Scientist: The target is Calcyphosine-like a, from Deuterostomia.

Target sequence: MAADALQDLRQQCLSRGAAGIKGLGRMFRSMDDDGSKSLDFQEFVRGLQDYGVSVGRDQAQQIFAMMDKDGSGSINFDEFLEKLRPPMSSARMQVIRQAFQKFDKSGDGVVTVEDLQGVYNSKHHPKYKSGEWTETQVFHSFLDSFDSPHDKDGKVTLEEFVNYYSGVSASVDSDEYFISMMKSAWKL

Starting binder: SRMSEEELEEFLRRIREAADNGDWKLMLRYANRLSPENYRRFIQLMVKEDPEFFMHYLEIIQQ

Structure prediction before any mutation:
């Protein structure tokens, strides 16, 4: 019922690419003029429609009711997006943490542009190869991929890093290929 | 319609060429025209054959 509707919505978002769930999050944030992170049912449906996902009225109502546990008539869309992300195998989670640990040289739980130096390879990035971007611009763009509404200063927490790669993980069918990709990209 | 394995390999070559030439708008145009099924298959092929390029591809499509 609600779990089936949620799974259908998840797959529609992911069919748009690895950042499909993050893209829905950007849609909801654009609707959140007062910074409350709250949506009523009409806003929830509107955001889904504007993003271009197809969810029946009964399905949308089931999902909303599942998230509106206190019956207030509104939901927190960050909590909704967290629920929308697919669960990951422990093997994939381990390699994600391993990669984050390599970036977080100081061990303070935050990755910055300085941490990317010597770890992230900008050489093959299309915009670096074209000359459109410097290496530093590539680094900033990379960190921006992980941004959340409450950390917009180019700092990435483990939570944000995991959330991003949960979306990537859903696009990659095999644990073997996901782990190989992460190890190759970050020289783990 | 479902693309053949050969068609997907050729598509990946075109995406790489567009990226190598710095033509990321063309790269995005190509990718955006795939059906959902072919897009998922393309992603698996890219991850399998060129995981570093896949990481950069992801960074581009998120802008």
């Amino acid at each position: 019922m609600a779990a089936d509707a949620l799974q259908d919505l998840r797959q529609q978002c992911l069919s748009r690419g690895a950042a499909g769930i993050k893209g829905l999050g950007r849609m909801f944030r654009s609707m959140d003029d007062d910074g409350s992170k709250s949506l009523d049912f009409q806003e929830f449906v509107r955001g889904l429609q504007d993003y271009g996902v197809s969810v029946g009225r009964d399905q949308a109502q089931q999902i909303f009711a599942m998230m509106d546990k206190d019956g207030s008539g509104s939901i927190n869309f960050d909590e909704f997006l967290e629920k929308l992300r697919p669960p990951m195998s422990s093997a994939r989670m381990q390699v994600i943490r391993q990669a984050f640990q390599k970036f977080d040289k100081s061990g303070d739980g935050v990755v910055t542009v300085e941490d990317l130096q010597g770890v992230y390879n900008s050489k093959h990035h299309p915009k670096y190869k074209s000359g459109e971007w410097t290496e530093t611009q590539v680094f900033h763009s990379f960190l921006d991929s992980f941004d959340s509404p409450h950390d917009k200063d180019g700092k990435v927490t483990l939570e944000e890093f995991v959330n991003y790669y949960s979306g990537v993980s859903a696009s990659v069918d095999s644990d073997e290929y996901f782990i190989s990709m992460m190890k190759s990209a970050w020289k783990l | 319609s479902r693309m053949s394995e050969e068609e997907l390999e050729e598509f990946l070559r075109r995406i790489r060429e567009a990226a190598d030439n710095g033509d990321w708008k063309l790269m995005l145009r190509y990718a955006n025209r795939l059906s959902p099924e072919n897009y998922r298959r393309f992603i698996q092929l890219m991850v399998k054959e060129d995981p570093e390029f896949f990481m950069h591809y992801l960074e581009i499509i998120q802008q």

All structures and binding effects here are computed estimates, untested by experiment.

What happens when the first trial changes binder tyrosine 39 to tryptophan?

Colleague: Tyr39 rests against target Gly17. The mutation ranks about the same, so the starting design remains the running best. Trp39 finds no steady partner, suggesting that the glycine contact matters little.

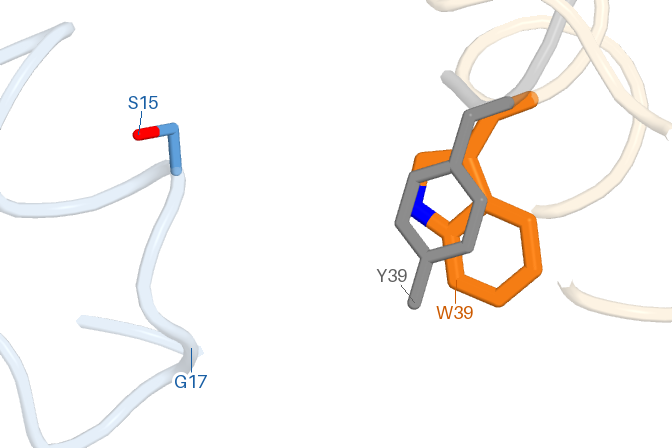
Tyrosine 39 to tryptophan near target Ser15 and Gly17, with the old side chain gray, the new orange and target residues blue. The close-ups each come from a single predicted structure, whose polar contacts are dashed; the text follows the consensus of the predictions, so the two can differ.

Scientist: What about phenylalanine 53 to histidine, histidine 56 to glutamine and leucine 58 to isoleucine?

Colleague: Phe53 has no steady contact, while Leu58 touches target Ala18 and Val168. His56 lies against target Tyr120, His124, His125 and Pro126, hydrogen-bonding to Tyr120 and the Asn121 backbone.

The trio ranks far better and becomes the running best. His53 meets target His124, Gln56 keeps the backbone bond, and Ile58 has no steady partner. The new polar side chains may suit this histidine-rich patch, but no mutation can be credited alone.

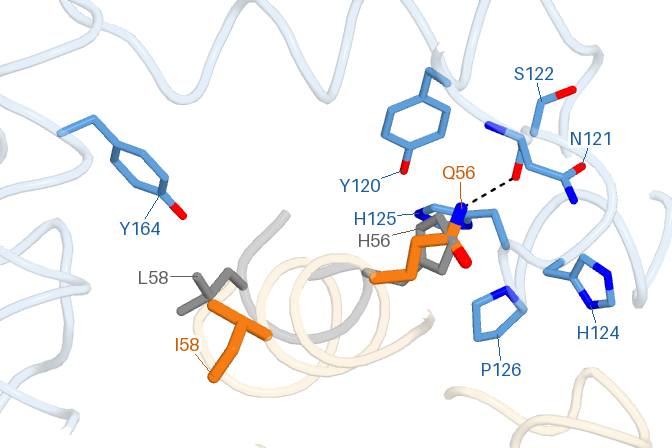
Histidine 56 to glutamine and leucine 58 to isoleucine, with target Tyr120, Asn121, His124 and His125.

Scientist: And changing histidine 53 to phenylalanine and glutamine 56 to histidine, keeping Ile58?

Colleague: Both current residues touch target His124, and Gln56 also reaches Tyr120, Asn121 and His125. The reversal is strongly disfavored by the calculation. Phe53 disengages, and His56 keeps only target Tyr120 and His124. The earlier gain therefore probably depends on His53, Gln56 or both.

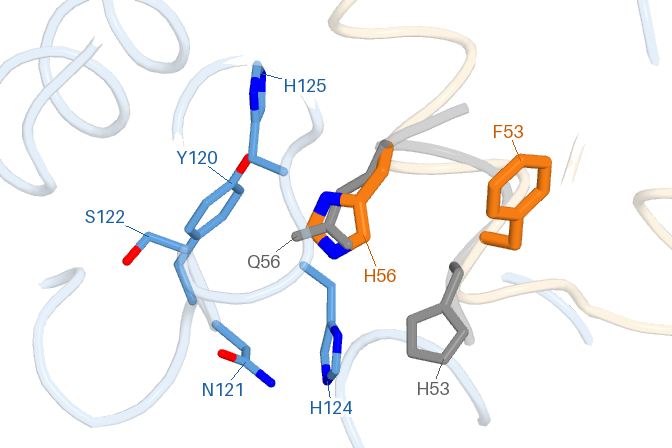
Glutamine 56 to histidine and histidine 53 to phenylalanine, with target Tyr120, His124 and His125.

Scientist: How about glutamate 52 to aspartate, phenylalanine 54 to tyrosine and isoleucine 60 to histidine?

Colleague: Glu52 touches target Ser184, Phe54 meets target Met181, and Ile60 covers target His125, Pro126 and Lys127. This trial ranks far worse. The binder cannot be placed reliably, so no new contacts explain why.

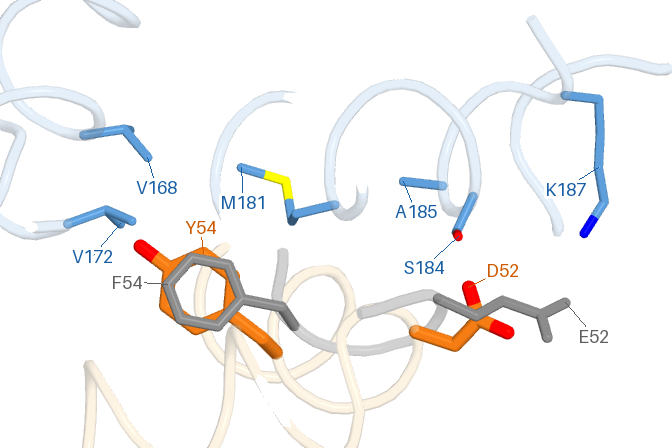
Phenylalanine 54 to tyrosine and glutamate 52 to aspartate, overlaid on the earlier pose near target Met181 and Ser184.

Scientist: What of alanine 19 to aspartate with glutamine 44 to arginine?

Colleague: Ala19 grazes target Pro126 and Lys129, while Gln44 hydrogen-bonds to the target backbone at Ser171 and Asp173. The pair is predicted to impair binding greatly, leaving the pose uncertain. A longer arginine might disrupt those bonds, though the aspartate could also be responsible.

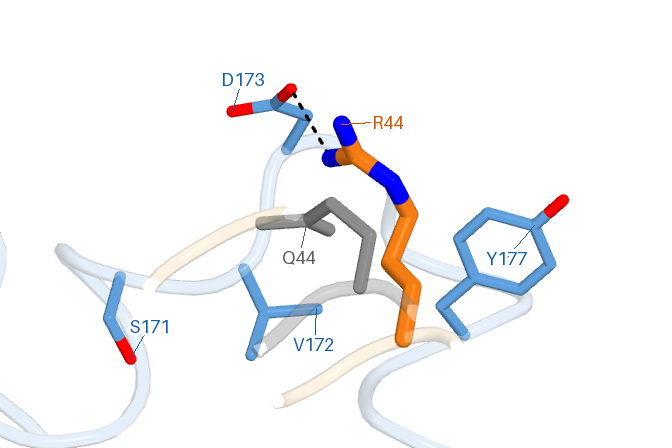
Glutamine 44 to arginine, with target Ser171 and Asp173.

Scientist: And valine 47 to glutamate?

Colleague: Val47 nestles against target Val172, Tyr177 and Met181. The mutation is predicted to be very harmful, and no dependable pose emerges. This hydrophobic patch probably cannot repay the cost of stripping water from a charged side chain.

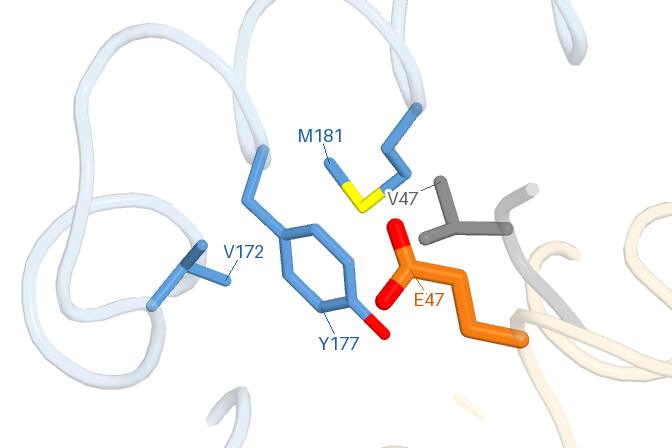
Valine 47 to glutamate, with target Val172, Tyr177 and Met181.

Scientist: What does glutamine 63 to asparagine do?

Colleague: Gln63 hydrogen-bonds to target Lys127. Shortening it is predicted to be harmless, and the running best stands. Asn63 holds no steady contact, so that bond seems dispensable.

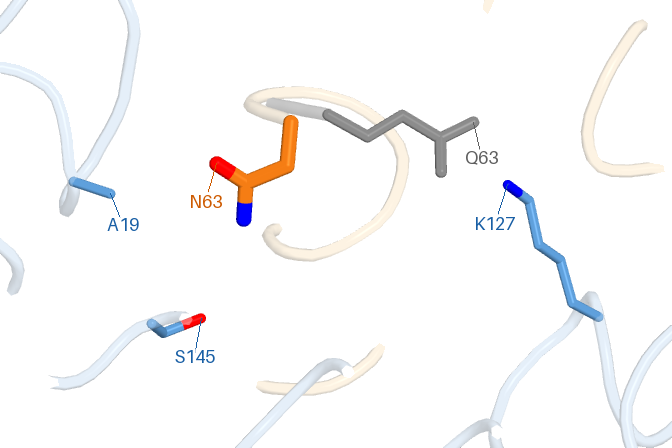
Glutamine 63 to asparagine, with target Lys127 and Ser145.

Scientist: And phenylalanine 54 to tyrosine by itself?

Colleague: Phe54 leans on target Met181. The ranking hardly moves, so phenylalanine stays. Tyr54 keeps that contact, which suggests the earlier triple suffered from Asp52, His60 or the combination.

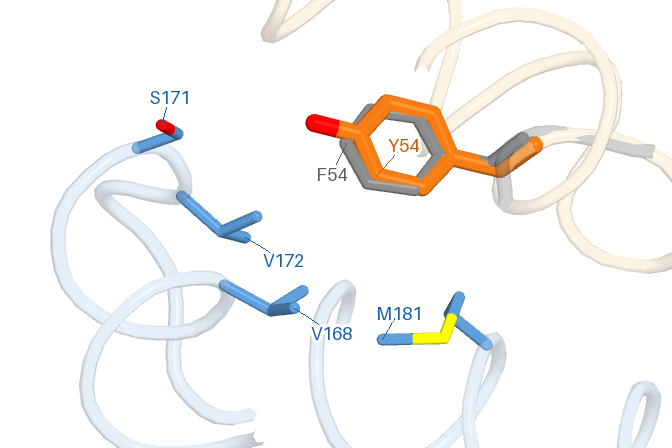
Phenylalanine 54 to tyrosine, with target Val168 and Met181.

Scientist: How do lysine 48 to glutamate and glutamate 59 to glutamine fare?

Colleague: Lys48 lies along target Tyr177. Glu59 touches target Phe142 and hydrogen-bonds to Tyr120 and His125. The calculation strongly disfavors the pair. Glu48 gains a hydrogen bond to target Tyr177, while Gln59 trades the old bonds for one to target Ser145. Either charge change could be at fault; new hydrogen bonds do not guarantee a gain.

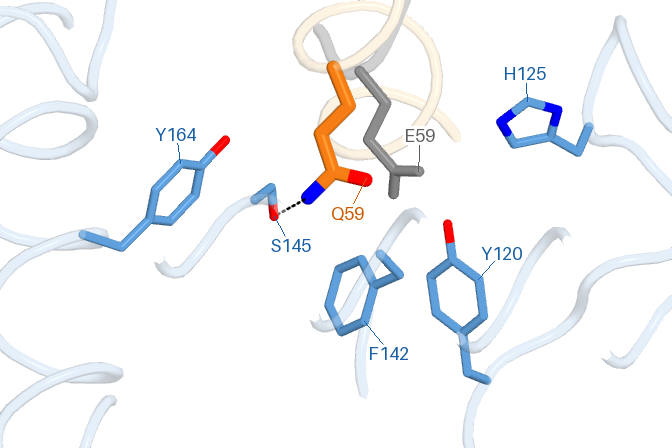
Glutamate 59 to glutamine, with target Tyr120, His125, Phe142 and Ser145.

Scientist: What about aspartate 20 to glutamine with glutamine 63 to leucine?

Colleague: Asp20 forms a salt bridge with target Lys129, and Gln63 bonds to target Lys127. The pair is predicted to improve binding and joins the running best. Gln20 only brushes target Lys129, but Leu63 settles against target Val168 and Ser171, its backbone hydrogen-bonding to that of target Gly17. The new packing may outweigh the lost polar contacts.

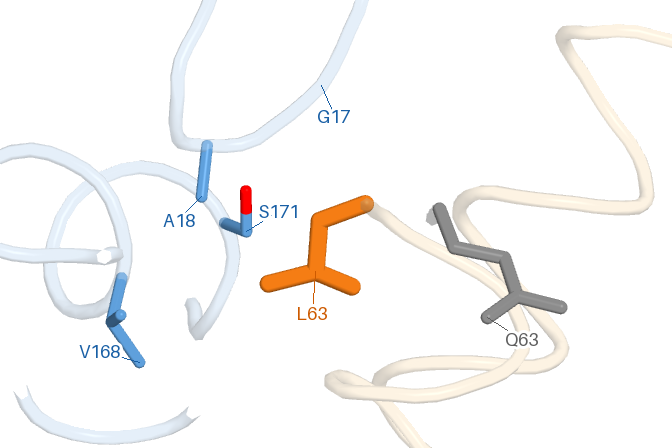
Glutamine 63 to leucine, with the old binder overlaid on the new pose near target Gly17, Val168 and Ser171.

Scientist: And glutamine 20 to aspartate, histidine 53 to lysine and leucine 63 to glutamine?

Colleague: Gln20 and Leu63 sit as just described, with His53 against target His124. This variant ranks far worse, and its pose shifts. Asp20 does not regain its salt bridge, Lys53 has no steady partner, and Gln63 merely skims target Ser141. Lost packing at binder positions 53 and 63 is a plausible cause.

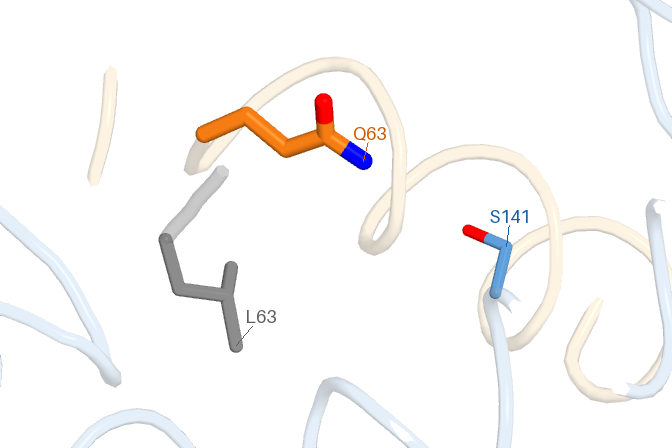
Leucine 63 to glutamine, with the old binder overlaid on the new pose near target Ser141.

Scientist: What happens with lysine 48 to arginine?

Colleague: Lys48 contacts target Tyr177. Predicted binding is essentially unchanged, so lysine stays. Arg48 meets the same residue, suggesting that either long, positive side chain serves.

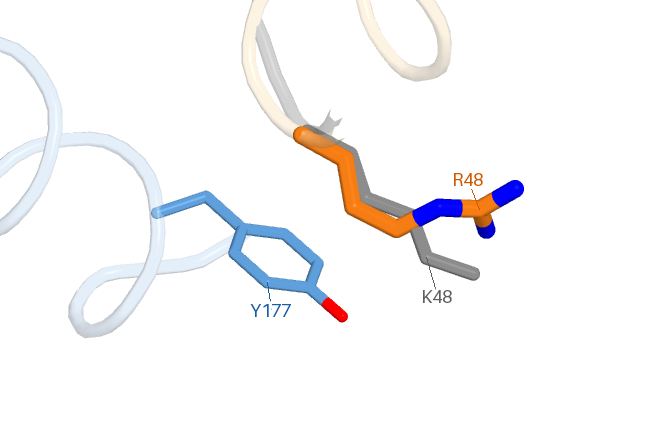
Lysine 48 to arginine, with target Tyr177.

Scientist: How about arginine 40 to aspartate, glutamine 44 to glutamate and isoleucine 60 to valine?

Colleague: Arg40 forms a salt bridge with target Asp173 and bonds to the Ala170 backbone. Gln44 bonds to the target backbone nearby, and Ile60 covers target His125 through Lys127. The set is predicted to be very harmful, with no trustworthy placement. The new carboxylates may repel target Asp173, although the smaller valine could contribute.

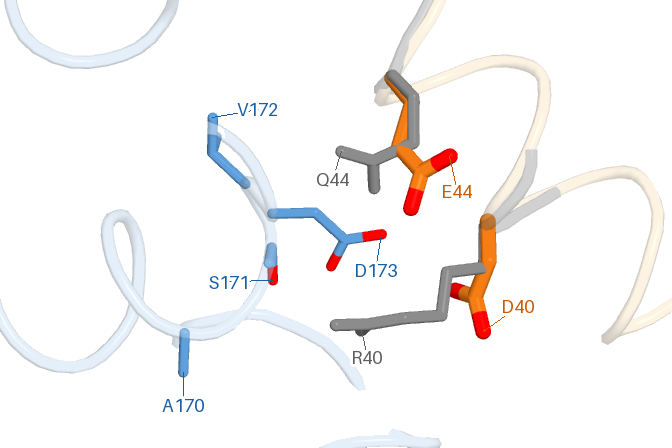
Arginine 40 to aspartate and glutamine 44 to glutamate, overlaid on the earlier pose near target Ala170, Ser171 and Asp173.

Scientist: And arginine 40 to alanine, glutamate 52 to leucine and leucine 63 to tyrosine?

Colleague: Arg40 engages target Ala170 and Asp173, Glu52 now touches target His124, and Leu63 meets target Gly17, Val168 and Ser171. The calculation heavily disfavors this trial and yields no clear pose. Alanine cannot form the salt bridge, and tyrosine may crowd leucine's site, but the effects cannot be separated.

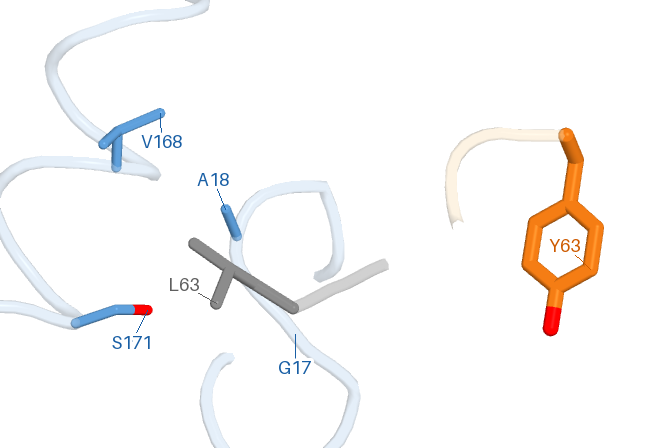
Leucine 63 to tyrosine, overlaid on the earlier pose near target Gly17, Val168 and Ser171.

Scientist: What if leucine 63 to tyrosine comes with glutamine 44 to alanine and histidine 53 to phenylalanine?

Colleague: Leu63 sits as before, Gln44 bonds to target Ser171 and Asp173, and His53 touches target His124. This also ranks far worse, with the placement unresolved. Losing glutamine's hydrogen bonds may matter, but Phe53 and Tyr63 each appear in another disfavored variant too.

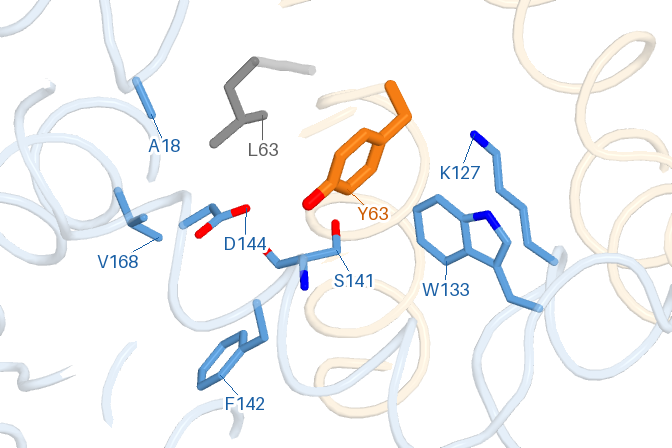
Leucine 63 to tyrosine, overlaid on the earlier pose near target Trp133, Phe142 and Val168.

Scientist: What does methionine 55 to glutamine do?

Colleague: Met55 lies against target Tyr165, Met181 and Trp186. The mutation is predicted to be helpful and enters the running best. Gln55 touches target Phe142 and Trp186 and hydrogen-bonds to target Tyr164 and Tyr165. Its amide probably satisfies the tyrosine hydroxyls while filling a similar space.

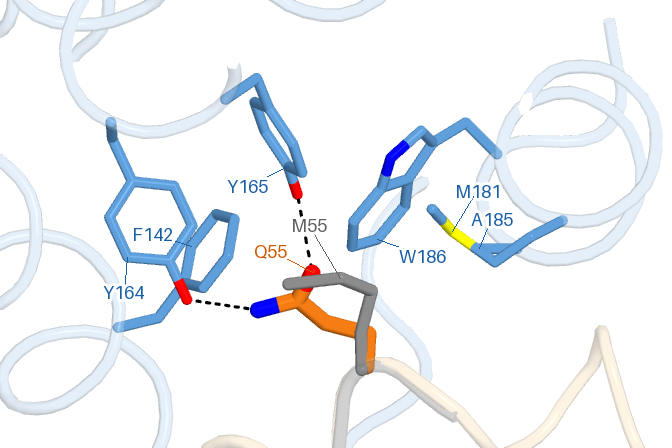
Methionine 55 to glutamine, with target Phe142, Tyr164, Tyr165 and Trp186.

Scientist: Which design is best overall?

Colleague: The one carrying Gln20, His53, Gln55, Gln56, Ile58 and Leu63. It ranks far better than the start, with a confidently predicted interface.

Final binder: SRMSEEELEEFLRRIREAAQNGDWKLMLRYANRLSPENYRRFIQLMVKEDPEHFQQYIEIIQL

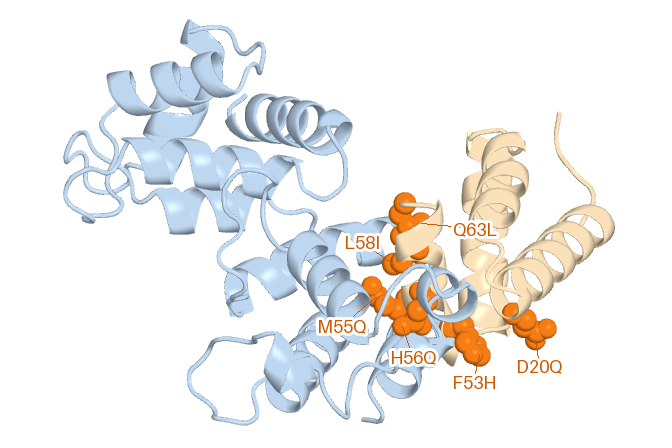
The final complex, with the target pale blue, the binder pale orange and the changed side chains as orange spheres.

Scientist: So what does this target want from a binder?

Colleague: The predictions favor a nonpolar side chain at binder position 47, against target Val172, Tyr177 and Met181, and an amide at 55 for target Tyr164 and Tyr165. Single mutations support both, and suggest that 54 accepts phenylalanine or tyrosine, and 48 lysine or arginine.

Less certainly, grouped mutations favor polar His53 and Gln56, acidic Glu59 and nonpolar Ile60 along the target stretch from Tyr120 to Lys127. They also favor positive Arg40 and hydrogen-bonding Gln44 near target Asp173, and aliphatic Leu63 against target Val168.

The predictions argue against glutamate at binder position 47, and against combinations that put acids beside target Asp173 or give up the binder's His53 or Leu63.